# Supplementary Note: Stepwise Mutation of a Nanobody Against a Bacterial PTS EIIA Type-4 Domain

The target is a PTS EIIA type-4 domain-containing protein from Bacteria, part of the phosphotransferase family that couples sugar uptake to phosphorylation. The binder is a nanobody of 115 residues. All structures and all verdicts on binding here are computed; none comes from an experiment. Both chains are numbered sequentially, so binder positions do not follow an antibody numbering scheme.

Target sequence: MKRKFLIGSHGRLASGLQSSIDILAGMGQALETIDAYVDDSDYTSQIDDFIAGVAADEQGLIFTDLLGGSVNQKMVTAVMNSGKDNIFLITNSNLATLLSLVFLKPGEALTKDEIVTVINESQVQLVDLVPETNSEDDFFD

Starting binder sequence: QVQLVESGGALVQPGGSLRLSCAASGFTGPIRAMRWYRQAPGKEREWVAGMLAIIGLTSYEDSVKGRFTISRDDARNTVYLQMNSLKPEDTAVYYCNVYIGRYYWGQGTQVTVSS

Predicted structure:
Amino acid sequence: MKRKFLIGSHGRLASGLQSSIDILAGMGQALETIDAYVDDSDYTSQIDDFIAGVAADEQGLIFTDLLGGSVNQKMVTAVMNSGKDNIFLITNSNLATLLSLVFLKPGEALTKDEIVTVINESQVQLVDLVPETNSEDDFFD
Amino acid sequence: QVQLVESGGALVQPGGSLRLSCAASGFTGPIRAMRWYRQAPGKEREWVAGMLAIIGLTSYEDSVKGRFTISRDDARNTVYLQMNSLKPEDTAVYYCNVYIGRYYWGQGTQVTVSS
């Protein structure tokens, strides 16, 4: 079962994420991108064309930059209006989540539980920069 | 030029184990993404396992989960598939597929599981 991917963002984040995915995994060409608001073009038709292009025996994954932002809202509206149940919409997207969902199980559909698990395991993280060096020798002098 | 050489395929009895290797040469830098595929006689090539090393991601086709393990050795530029609890259904030619600036395929190694 083929999966199809769309990334939409305010500005060039979508094409930037595509570029990074291509460097890291060679899969940039598998992603369609919408860099919204970088010119006066109407990207709504690109959304509709992507959704229409997801066949009943395929799976669509749509990624947006910001929950509740205008790009996200237009994607939500378009997916709901389509009546399709084989399209999943992910928002607040980061590179780690995208890489995982694009690379996993090629040629197979992902379940909702699999998608949620990936999201939970690829969250933005605060890196702990405090080394475990509390000995007196480290501070002395 | 990049070269991939698979090895380790053999005839083995059901329940046995094999370790396949895919040695890569002719490039600089690490192998970042790798997959194993297999093709049984008269069937289409199917995905078996994948690894995206930079984020620690591994994945397996359902019928091999818990029996097969994909891994790598960066010092040797080699990708492995450890296959345990082998079944007659695992009989196929196994191919490595490796991303080094683009995807490359190996020539395949034959695994036969038969009593």
């Amino acid at each position: 079962m083929k999966r199809k991917f769309l990334i939409g963002s305010h500005g060039r984040l979508a094409s930037g994420l595509q570029s990074s995915i291509d460097i890291l995994a060679g899969m940039g060409q598998a992603l369609e991108t919408i860099d919204a608001y970088v010119d006066d073009s109407d990207y709504t038709s690109q959304i509709d064309d992507f959704i229409a292009g997801v066949a009943a025996d395929e799976q669509g994954l749509i990624f947006t930059d910001l929950l509740g932002g205008s790009v996200n809202q237009k994607m939500v509206t378009a997916v709901m209006n389509s009546g399709k149940d084989n399209i999943f919409l992910i928002t607040n997207s980061n590179l780690a989540t995208l890489l995982s969902l694009v690379f996993l199980k090629p040629g197979e559909a992902l379940t909702k539980d699999e998608i949620v698990t990936v999201i939970n395991e690829s969250q933005v993280q605060l890196v702990d920069l405090v080394p475990e060096t509390n000995s007196e020798d480290d501070f002395f002098d | 030029q990049v070269q991939l050489v698979e090895s380790g395929g053999a005839l083995v009895q059901p329940g046995g184990s094999l370790r396949l290797s895919c040695a890569a040469s002719g490039f600089t830098g690490p192998i970042r993404a790798m997959r194993w595929y297999r093709q049984a006689p008269g069937k289409e090539r199917e995905w078996v396992a994948g690894m995206l090393a930079i984020i620690g991601l591994t994945s397996y086709e359902d019928s091999v989960k818990g029996r097969f393990t994909i891994s790598r050795d960066d010092a040797r530029n080699t990708v492995y598939l450890q296959m345990n609890s082998l079944k007659p259904e695992d009989t196929a030619v196994y191919y490595c597929n490796v991303y080094i600036g683009r995807y490359y395929w190996g020539q395949g190694t034959q695994v036969t599981v038969s009593s």

In the modelled complex, the starting design covers a largely apolar patch on the target. Binder CDR3 lies over the helix end and loop at target D22 to G26: Y99 packs against L24, A25 and G26 and hydrogen-bonds to the backbone of D22, while Y103 packs against A25 and G26 and hydrogen-bonds to the backbone of A25. Binder CDR2 sits on a second helix and the loop after it, with L52 on target L99 and F103, I55 on L99 and S100, and L57 on S100, F103 and L104. From CDR1, A33 meets F103 and R35 meets F103 and P106. Framework W47 covers target K105, P106 and E108.

Each mutant below is built on the best design so far and compared with it.

## 1. R35->L/Y103->L

Binder R35, in CDR1, lies against target F103 and P106. Binder Y103, in CDR3, packs on target A25 and G26 and hydrogen-bonds to the A25 backbone. Both become leucine.

R35->L/Y103->L vs. the best design so far, in predicted binding: a large advantage to the best design so far, which stays unchanged. The model offers no reliable placement for the mutant, so its new contacts cannot be read. A likely factor is that leucine has no hydroxyl with which to replace the tyrosine's hydrogen bond, though the two mutations are not separated.

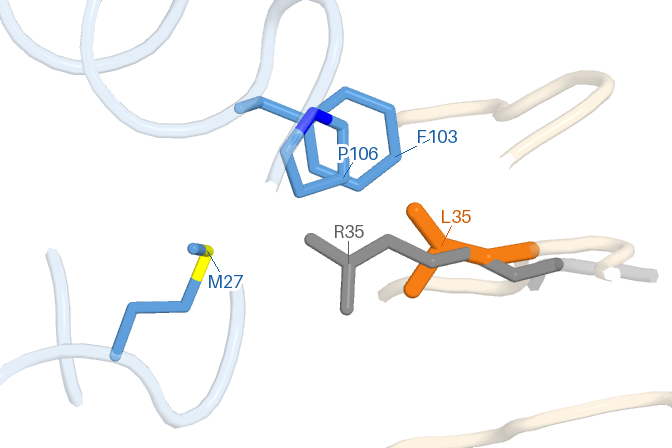
Close-up of R35->L with target M27, F103 and P106; the old side chain is gray, the new one orange and the target's residues blue. Only one of the repeated predictions is pictured each time, with dashes for its possible hydrogen bonds; the description keeps to bonds found in a majority of the models.

## 2. G50->D/Y99->E

Binder G50, in CDR2, only grazes target F103. Binder Y99, in CDR3, packs on L24, A25 and G26 and hydrogen-bonds to the D22 backbone. Both mutations introduce an acid.

If G50->D/Y99->E is made, binding to the target is predicted to be much poorer, and the mutant is dropped. Its pose is too uncertain to show what the acids touch. Glutamate probably suits position 99 badly because it puts a negative charge where an aromatic ring met mostly apolar residues.

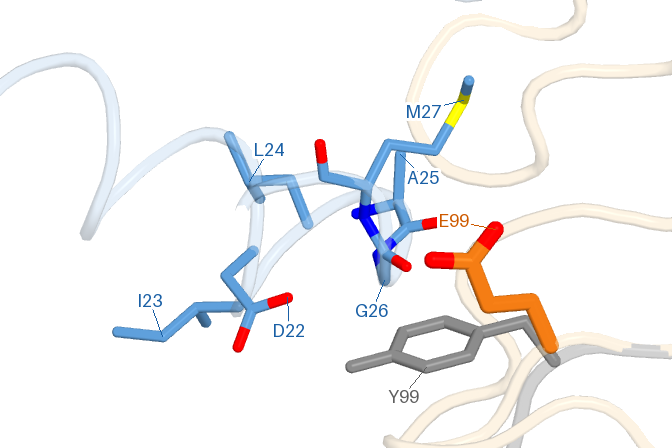
Close-up of Y99->E, laid onto the earlier design's pose, with target D22, I23, L24, A25, G26 and M27.

## 3. A33->V/I54->V

Binder A33, in CDR1, packs on target F103. Binder I54, in CDR2, makes only slight contact with L24. Both become valine.

The predicted outcome of A33->V/I54->V for engagement of the target is a plain improvement, and both mutations are carried forward. V33 now packs on A25 and V54 on L24. Elsewhere, binder S59 gains packing on L104 and a hydrogen bond to the K105 backbone, while R35 loses its packing on F103 and P106, and W47 its contact with E108. Apolar valines plausibly suit the apolar L24 and A25, but the share of each is unknown.

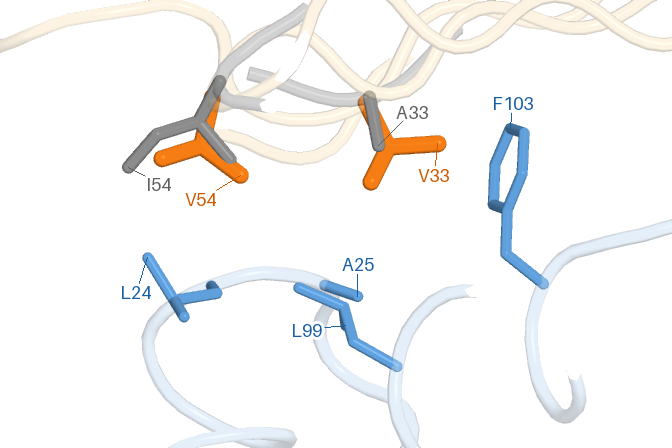
Close-up of A33->V and I54->V with target L24, A25, L99 and F103.

## 4. R35->W/S59->E

Binder R35 now has only light contact with target M27 and F103. Binder S59, in CDR2, packs on L104 and hydrogen-bonds to the K105 backbone. The mutations bring in a large aromatic and an acid.

Annotation for the binder: R35->W/S59->E is predicted to make it bind the target much worse, and neither mutation is kept. W35 packs on F103 and E59 still reaches L104, but the hydrogen bond to K105 is gone and the whole pose shifts. The lost hydrogen bond may contribute; the tryptophan's part cannot be told apart.

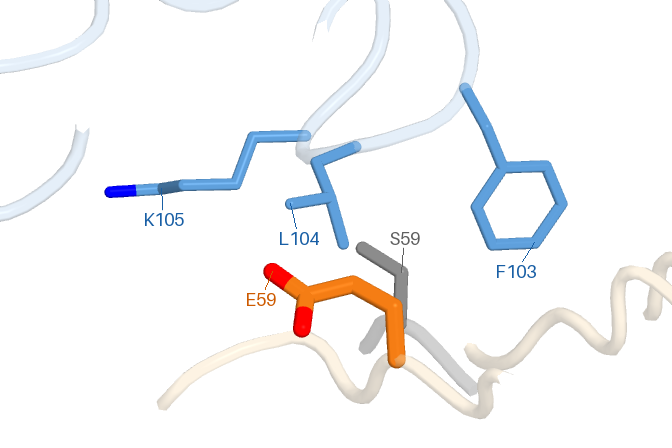
Close-up of S59->E with target F103, L104 and K105.

## 5. R32->W/L52->I/Y99->L/Y103->F

Binder R32, in CDR1, packs on target L24, and L52, in CDR2, on L99 and F103. Y99 and Y103 hold their hydrogen bonds to the backbones of D22 and A25, and both pack on the A25–G26 stretch. All four change together.

R32->W/L52->I/Y99->L/Y103->F vs. the best design so far, in modelled binding: a large advantage to the best design so far, which stands. W32 and I52 keep the old contacts, and V33 gains F103. L99, however, retains only A25, F103 only G26, and both tyrosine hydrogen bonds vanish. The thinner CDR3 contact is the likeliest reason, without showing which mutation matters most.

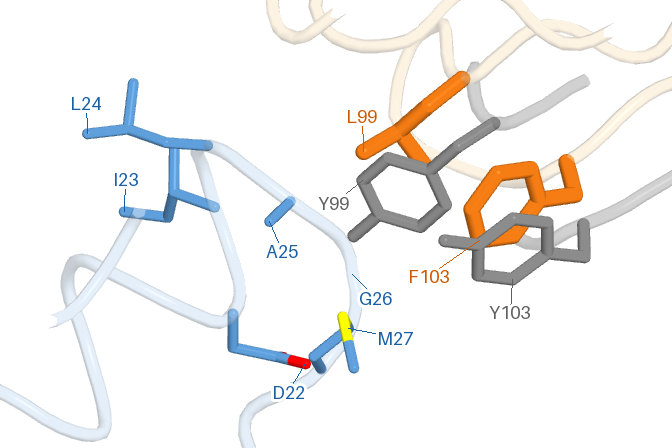
Close-up of Y99->L and Y103->F with target D22, I23, L24, A25, G26 and M27.

## 6. R32->A/L52->S/L57->Q/Y99->H

The old residues are R32 on target L24, L52 on L99 and F103, L57 on S100, F103 and L104, and Y99 on A25 and G26 with its hydrogen bond to D22. The replacements are smaller or more polar.

If R32->A/L52->S/L57->Q/Y99->H is made, binding to the target is expected to be far poorer, so none is retained. No trustworthy pose emerges from which to read contacts. Polar serine and glutamine are probably poor substitutes for leucines that face F103, but four simultaneous mutations leave the blame shared.

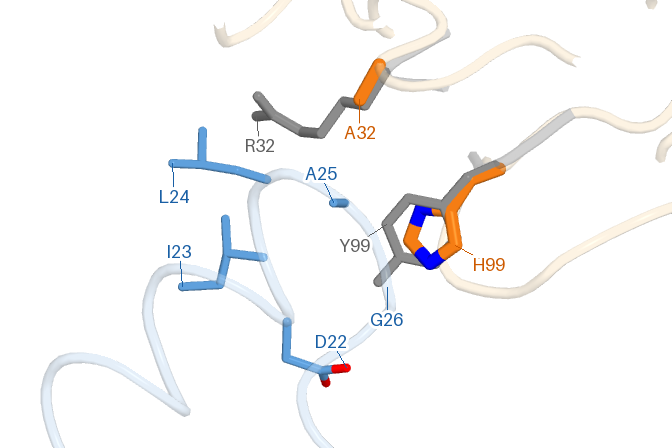
Close-up of Y99->H and R32->A, laid onto the earlier design's pose, with target D22, I23, L24, A25 and G26.

## 7. G50->S/S59->R

Binder G50 brushes target F103, and binder S59 packs on L104 while hydrogen-bonding to the K105 backbone. Glycine becomes serine, and serine becomes arginine.

The predicted outcome of G50->S/S59->R for engagement of the target is a large loss, and the best design so far is unchanged. The mutant's placement is unresolved. Arginine may fit badly because it is much larger than serine and carries the same charge as nearby K105; the effect of G50->S is not isolated.

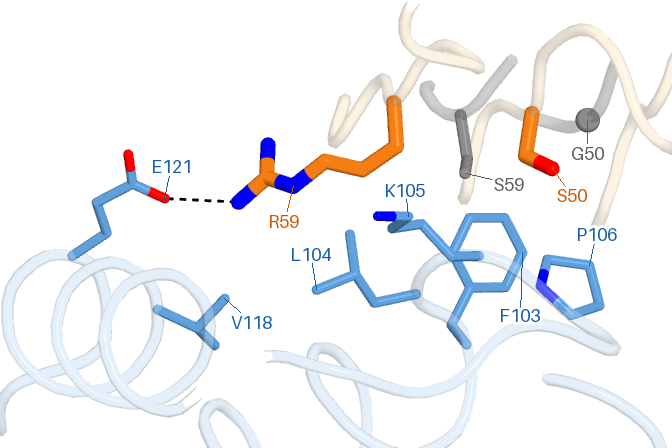
Close-up of S59->R and G50->S with target F103, L104, K105, P106, V118 and E121.

## 8. G50->V/S59->Q

The same two positions change again, from the same contacts: G50 close to target F103, and S59 on L104 and the K105 backbone. The new residues are valine and the uncharged glutamine.

Annotation for the binder: G50->V/S59->Q is predicted to make it bind the target far worse, and it is set aside. Again the model finds no dependable pose. Both replacements are bulkier than the originals, which may be hard to fit here, though the pair cannot be split.

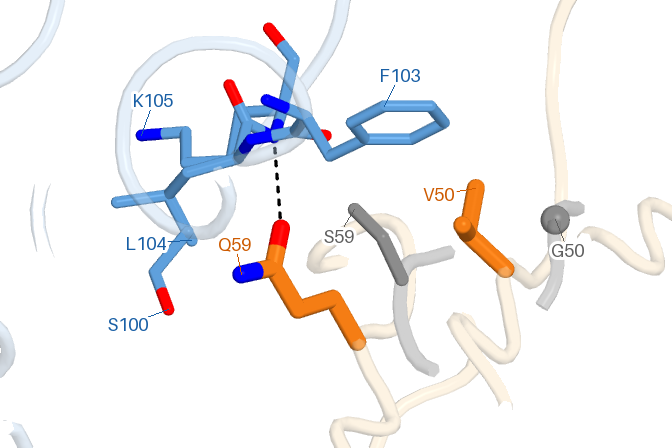
Close-up of S59->Q and G50->V with target S100, F103, L104 and K105.

## 9. R32->I/S59->A

Binder R32 packs on target L24. Binder S59 keeps its packing on L104 and its hydrogen bond to K105. Isoleucine removes a positive charge, and alanine removes a hydroxyl.

R32->I/S59->A vs. the best design so far, in predicted binding: a large advantage to the best design so far, which is kept. No contacts can be assigned with confidence. Alanine is small enough but cannot form the serine's side-chain hydrogen bond, a plausible cause that R32->I leaves unproven.

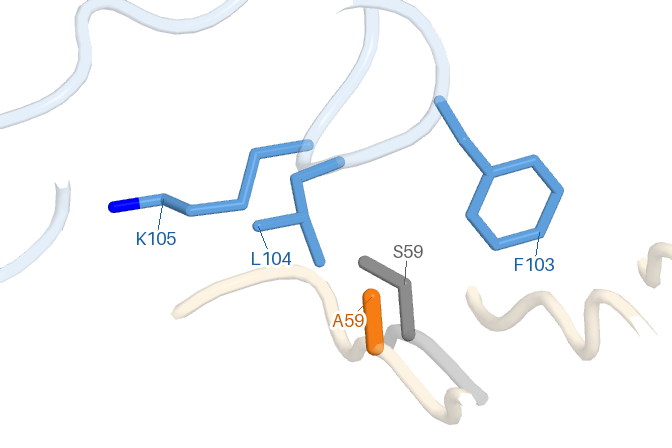
Close-up of S59->A with target F103, L104 and K105.

## 10. G56->N/Y99->F

Binder G56, in CDR2, has no steady contact with the target. Binder Y99 packs on A25 and G26 and hydrogen-bonds to the D22 backbone. Phenylalanine keeps the ring but drops the hydroxyl.

If G56->N/Y99->F is made, binding to the target is predicted to be better, and both mutations join the best design so far. N56 still touches nothing steadily. F99 holds A25 and G26 without the hydrogen bond to D22. An apolar ring probably suits this apolar surface well enough to offset that loss, although N56 is not excluded as a contributor.

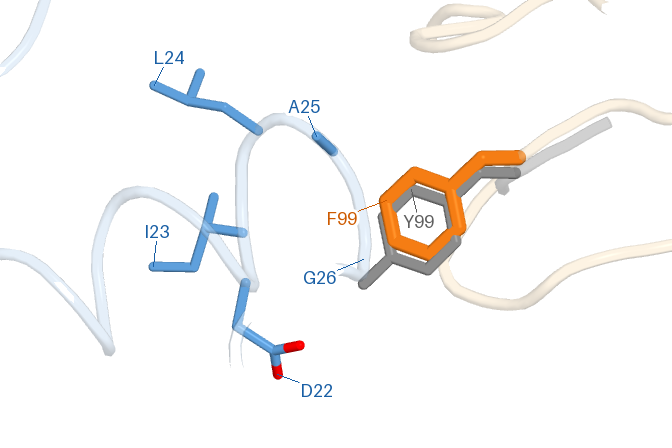
Close-up of Y99->F with target D22, I23, L24, A25 and G26.

## 11. P30->E/R32->K

Binder P30, in CDR1, has no steady contact with the target, and binder R32 packs on L24. The mutations add an acid and exchange one basic residue for another.

The modelled outcome of P30->E/R32->K for engagement of the target is essentially no change, so the best design so far keeps P30 and R32. K32 trades the packing on L24 for a hydrogen bond to the I23 backbone, while E30 remains without steady contact. The even result may reflect one contact replacing another.

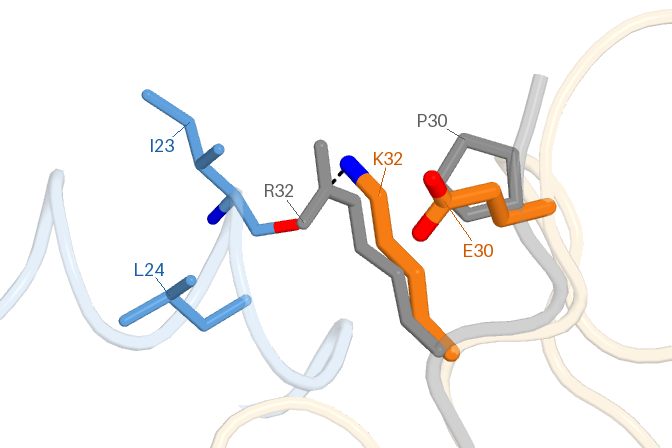
Close-up of R32->K and P30->E with target I23 and L24.

## 12. S59->N/F99->D

Binder S59 packs on target L104 and hydrogen-bonds to K105; binder F99 packs on A25 and G26. The new residues are asparagine and aspartate.

Annotation for the binder: S59->N/F99->D is predicted to make it bind the target much worse, and it is not adopted. N59 packs on L104 and K105 but lacks the hydrogen bond, and D99 has only faint contact with A25 and G26. New hydrogen bonds from R32 to the backbones of D22 and I23, and from R35 to that of F103, do not rescue the prediction. A small charged residue is likely a poor stand-in for the ring at 99.

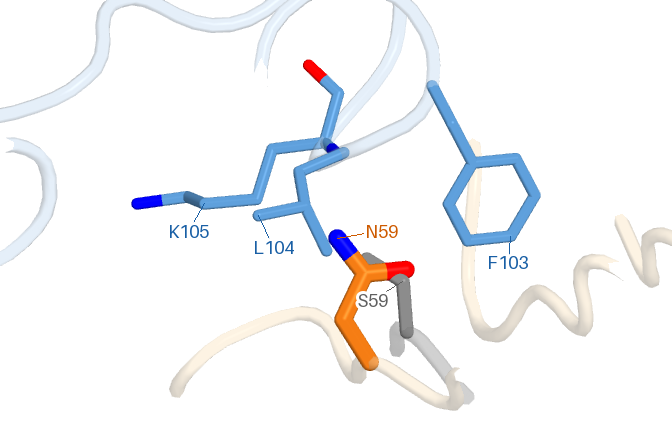
Close-up of S59->N with target F103, L104 and K105.

## 13. V33->L/I55->E

Binder V33 packs on target A25 and F103. Binder I55, in CDR2, is only lightly in contact with S100. Valine becomes leucine, and isoleucine becomes glutamate.

V33->L/I55->E vs. the best design so far, in predicted binding: a plain advantage to the best design so far, which remains. L33 keeps both contacts, E55 hydrogen-bonds to S100, and S59 adds packing on F103. These contacts do not explain the loss.

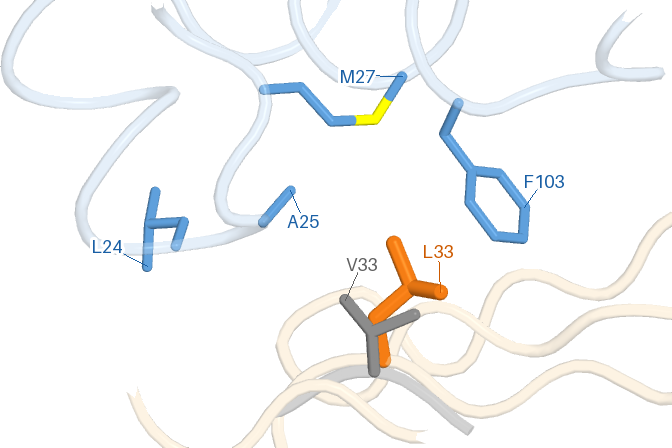
Close-up of V33->L with target L24, A25, M27 and F103.

## 14. P30->E/R32->K/I55->L/G101->T

The pair from mutant 11 returns with two additions. Binder P30 and G101, the latter in CDR3, have no steady target contact; R32 packs on L24, and I55 only skims S100.

If P30->E/R32->K/I55->L/G101->T is made, binding to the target is expected to be better, and all four mutations are carried forward. K32 again hydrogen-bonds to the I23 backbone, and L55 now packs on L99; E30 and T101 touch nothing steadily. Since the first pair alone is predicted to be neutral, the gain appears to depend on the additions, and apolar packing of L55 on L99 is the visible candidate.

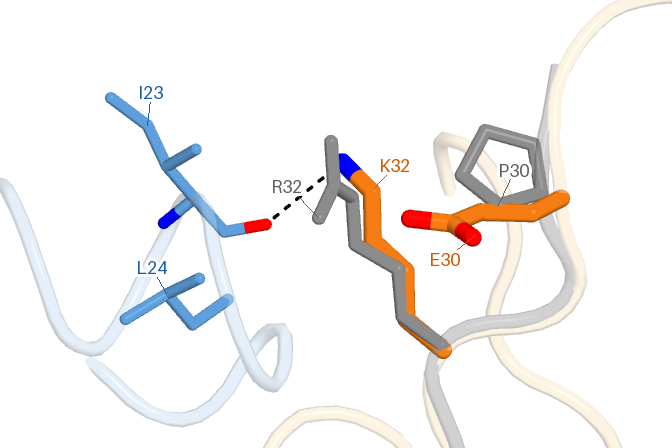
Close-up of R32->K and P30->E with target I23 and L24.

## 15. L55->I/S59->V/F99->M/Y103->W

Binder L55 packs on target L99, S59 on L104 with its hydrogen bond to K105, F99 on L24, A25 and G26, and Y103 on G26 with its hydrogen bond to A25. All four change at once.

The predicted outcome of L55->I/S59->V/F99->M/Y103->W for engagement of the target is a large loss, and the best design so far is retained. The pose is not reliable enough to assign contacts. Valine cannot supply the serine's hydrogen bond and methionine has no ring, so either could contribute.

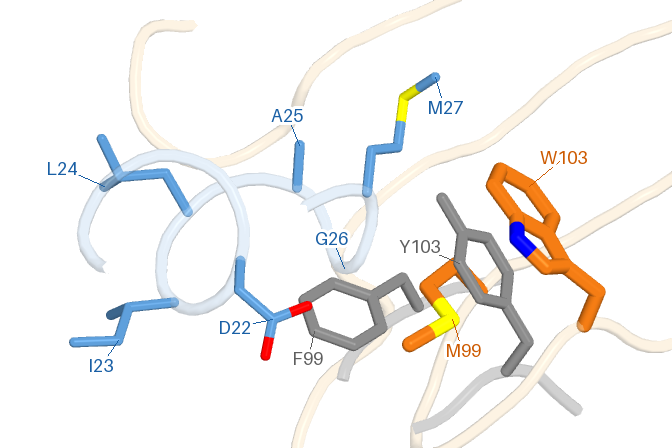
Close-up of F99->M and Y103->W with target D22, I23, L24, A25, G26 and M27.

## 16. R35->V/Y103->V

Binder R35 makes slight contact with target M27 and F103. Binder Y103 packs on G26 and hydrogen-bonds to the A25 backbone. Both become valine.

Annotation for the binder: R35->V/Y103->V is predicted to make it bind the target worse, by a plain margin, and the mutant is discarded. Neither valine has a steady contact. Valine is smaller than tyrosine and has no hydroxyl, which probably accounts for the emptied contact at 103.

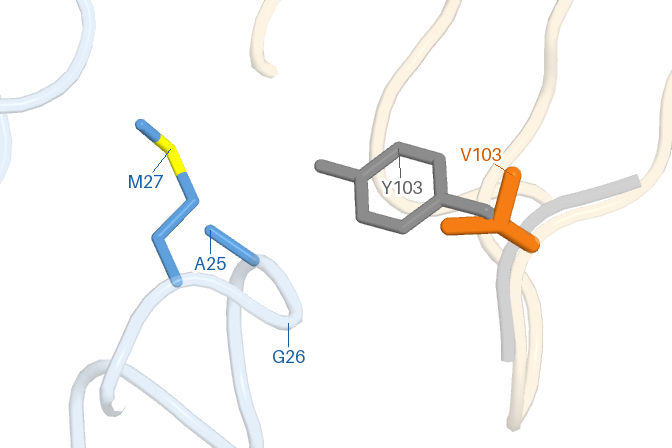
Close-up of Y103->V with target A25, G26 and M27.

## 17. K32->R/L57->T/T58->A/S59->L

Binder K32 hydrogen-bonds to the target I23 backbone. In CDR2, L57 packs on S100, F103 and L104, T58 only nears L104, and S59 packs on L104 and hydrogen-bonds to K105.

K32->R/L57->T/T58->A/S59->L vs. the best design so far, in modelled binding: a large advantage to the best design so far, which stays as it is. R32 keeps the hydrogen bond and adds L24, L59 packs on F103 and L104, and V33 gains F103. Yet T57 and A58 have no steady contact, and the bond to K105 is lost. Replacing the apolar L57 with smaller, more polar threonine is one likely cost among several.

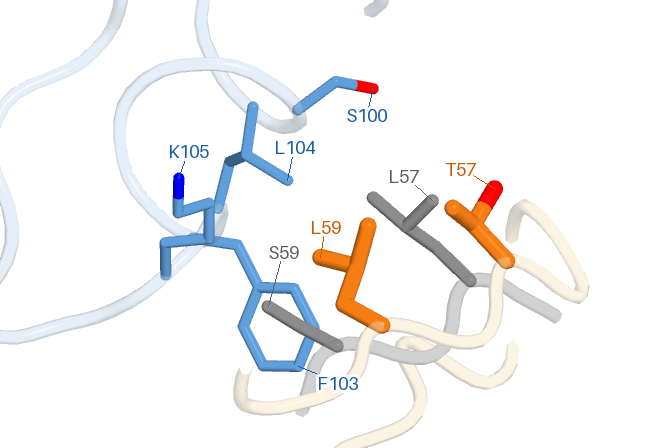
Close-up of S59->L and L57->T with target S100, F103, L104 and K105.

## 18. S59->P/Y103->L

Binder S59 packs on target L104 and hydrogen-bonds to K105; binder Y103 packs on G26 and hydrogen-bonds to A25. Proline and leucine replace them.

If S59->P/Y103->L is made, binding to the target is predicted to be far poorer, and neither mutation is accepted. P59 packs on F103 and L104, and V33 gains F103, but L103 has no steady contact. Neither new side chain can form the hydrogen bond it replaces, which plausibly outweighs the added packing.

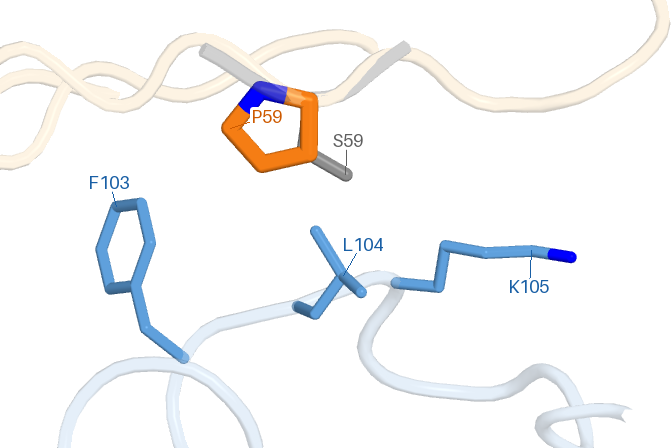
Close-up of S59->P with target F103, L104 and K105.

## The best design overall

The best design overall is mutant 14. Relative to the start it carries P30->E, R32->K, A33->V, I54->V, I55->L, G56->N, Y99->F and G101->T. It is predicted to bind far better than the starting design, with a confidently modelled interface.

Final binder sequence: QVQLVESGGALVQPGGSLRLSCAASGFTGEIKVMRWYRQAPGKEREWVAGMLAVLNLTSYEDSVKGRFTISRDDARNTVYLQMNSLKPEDTAVYYCNVFITRYYWGQGTQVTVSS

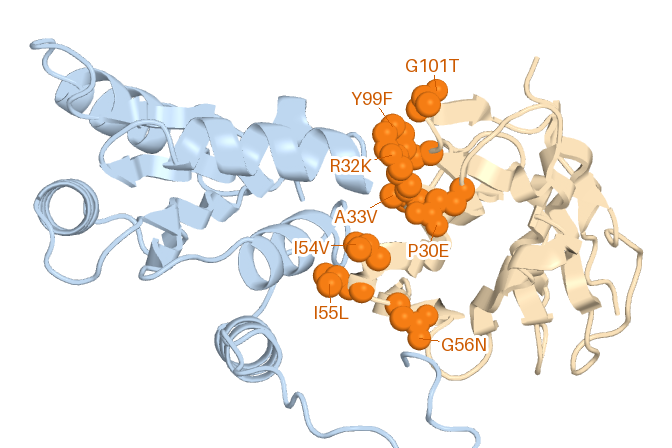
The whole final complex, with the target in pale blue, the binder in pale orange and the side chains that differ from the start as orange spheres.

## What this target wants from a binder

The predictions favor an apolar binder surface edged by a few well-placed hydrogen bonds. At position 99, an aromatic, apolar phenylalanine does best against target L24, A25 and G26; every mutant with an acid, histidine, leucine or methionine there fares far worse, though always alongside other mutations. At 103, tyrosine is worth keeping for its contact with G26 and its hydrogen bond to the A25 backbone: leucine, phenylalanine, tryptophan and valine all appear in losing mutants.

In CDR2, L52 and L57 cover target L99, S100, F103 and L104, and the polar replacements tried coincide with large losses. V54 on L24 and L55 on L99 extend this apolar contact. S59 looks best left as serine, small and able to hydrogen-bond to the K105 backbone; all eight replacements sit in far weaker mutants, even those that keep packing on L104. G50 is likewise best left alone, since aspartate, serine and valine all accompany large losses. None of these changes was tested by itself.

In CDR1, V33 suits A25, and a basic residue at 32 can reach the I23 backbone, with lysine and arginine looking nearly interchangeable. R35 has little contact in the later designs, yet no replacement for it appears in a winning mutant. Framework W47 covers K105 and P106 and was never varied. Binder E61 and D62 lie near target E108, so adding further negative charge there seems unwise, though this too is untested.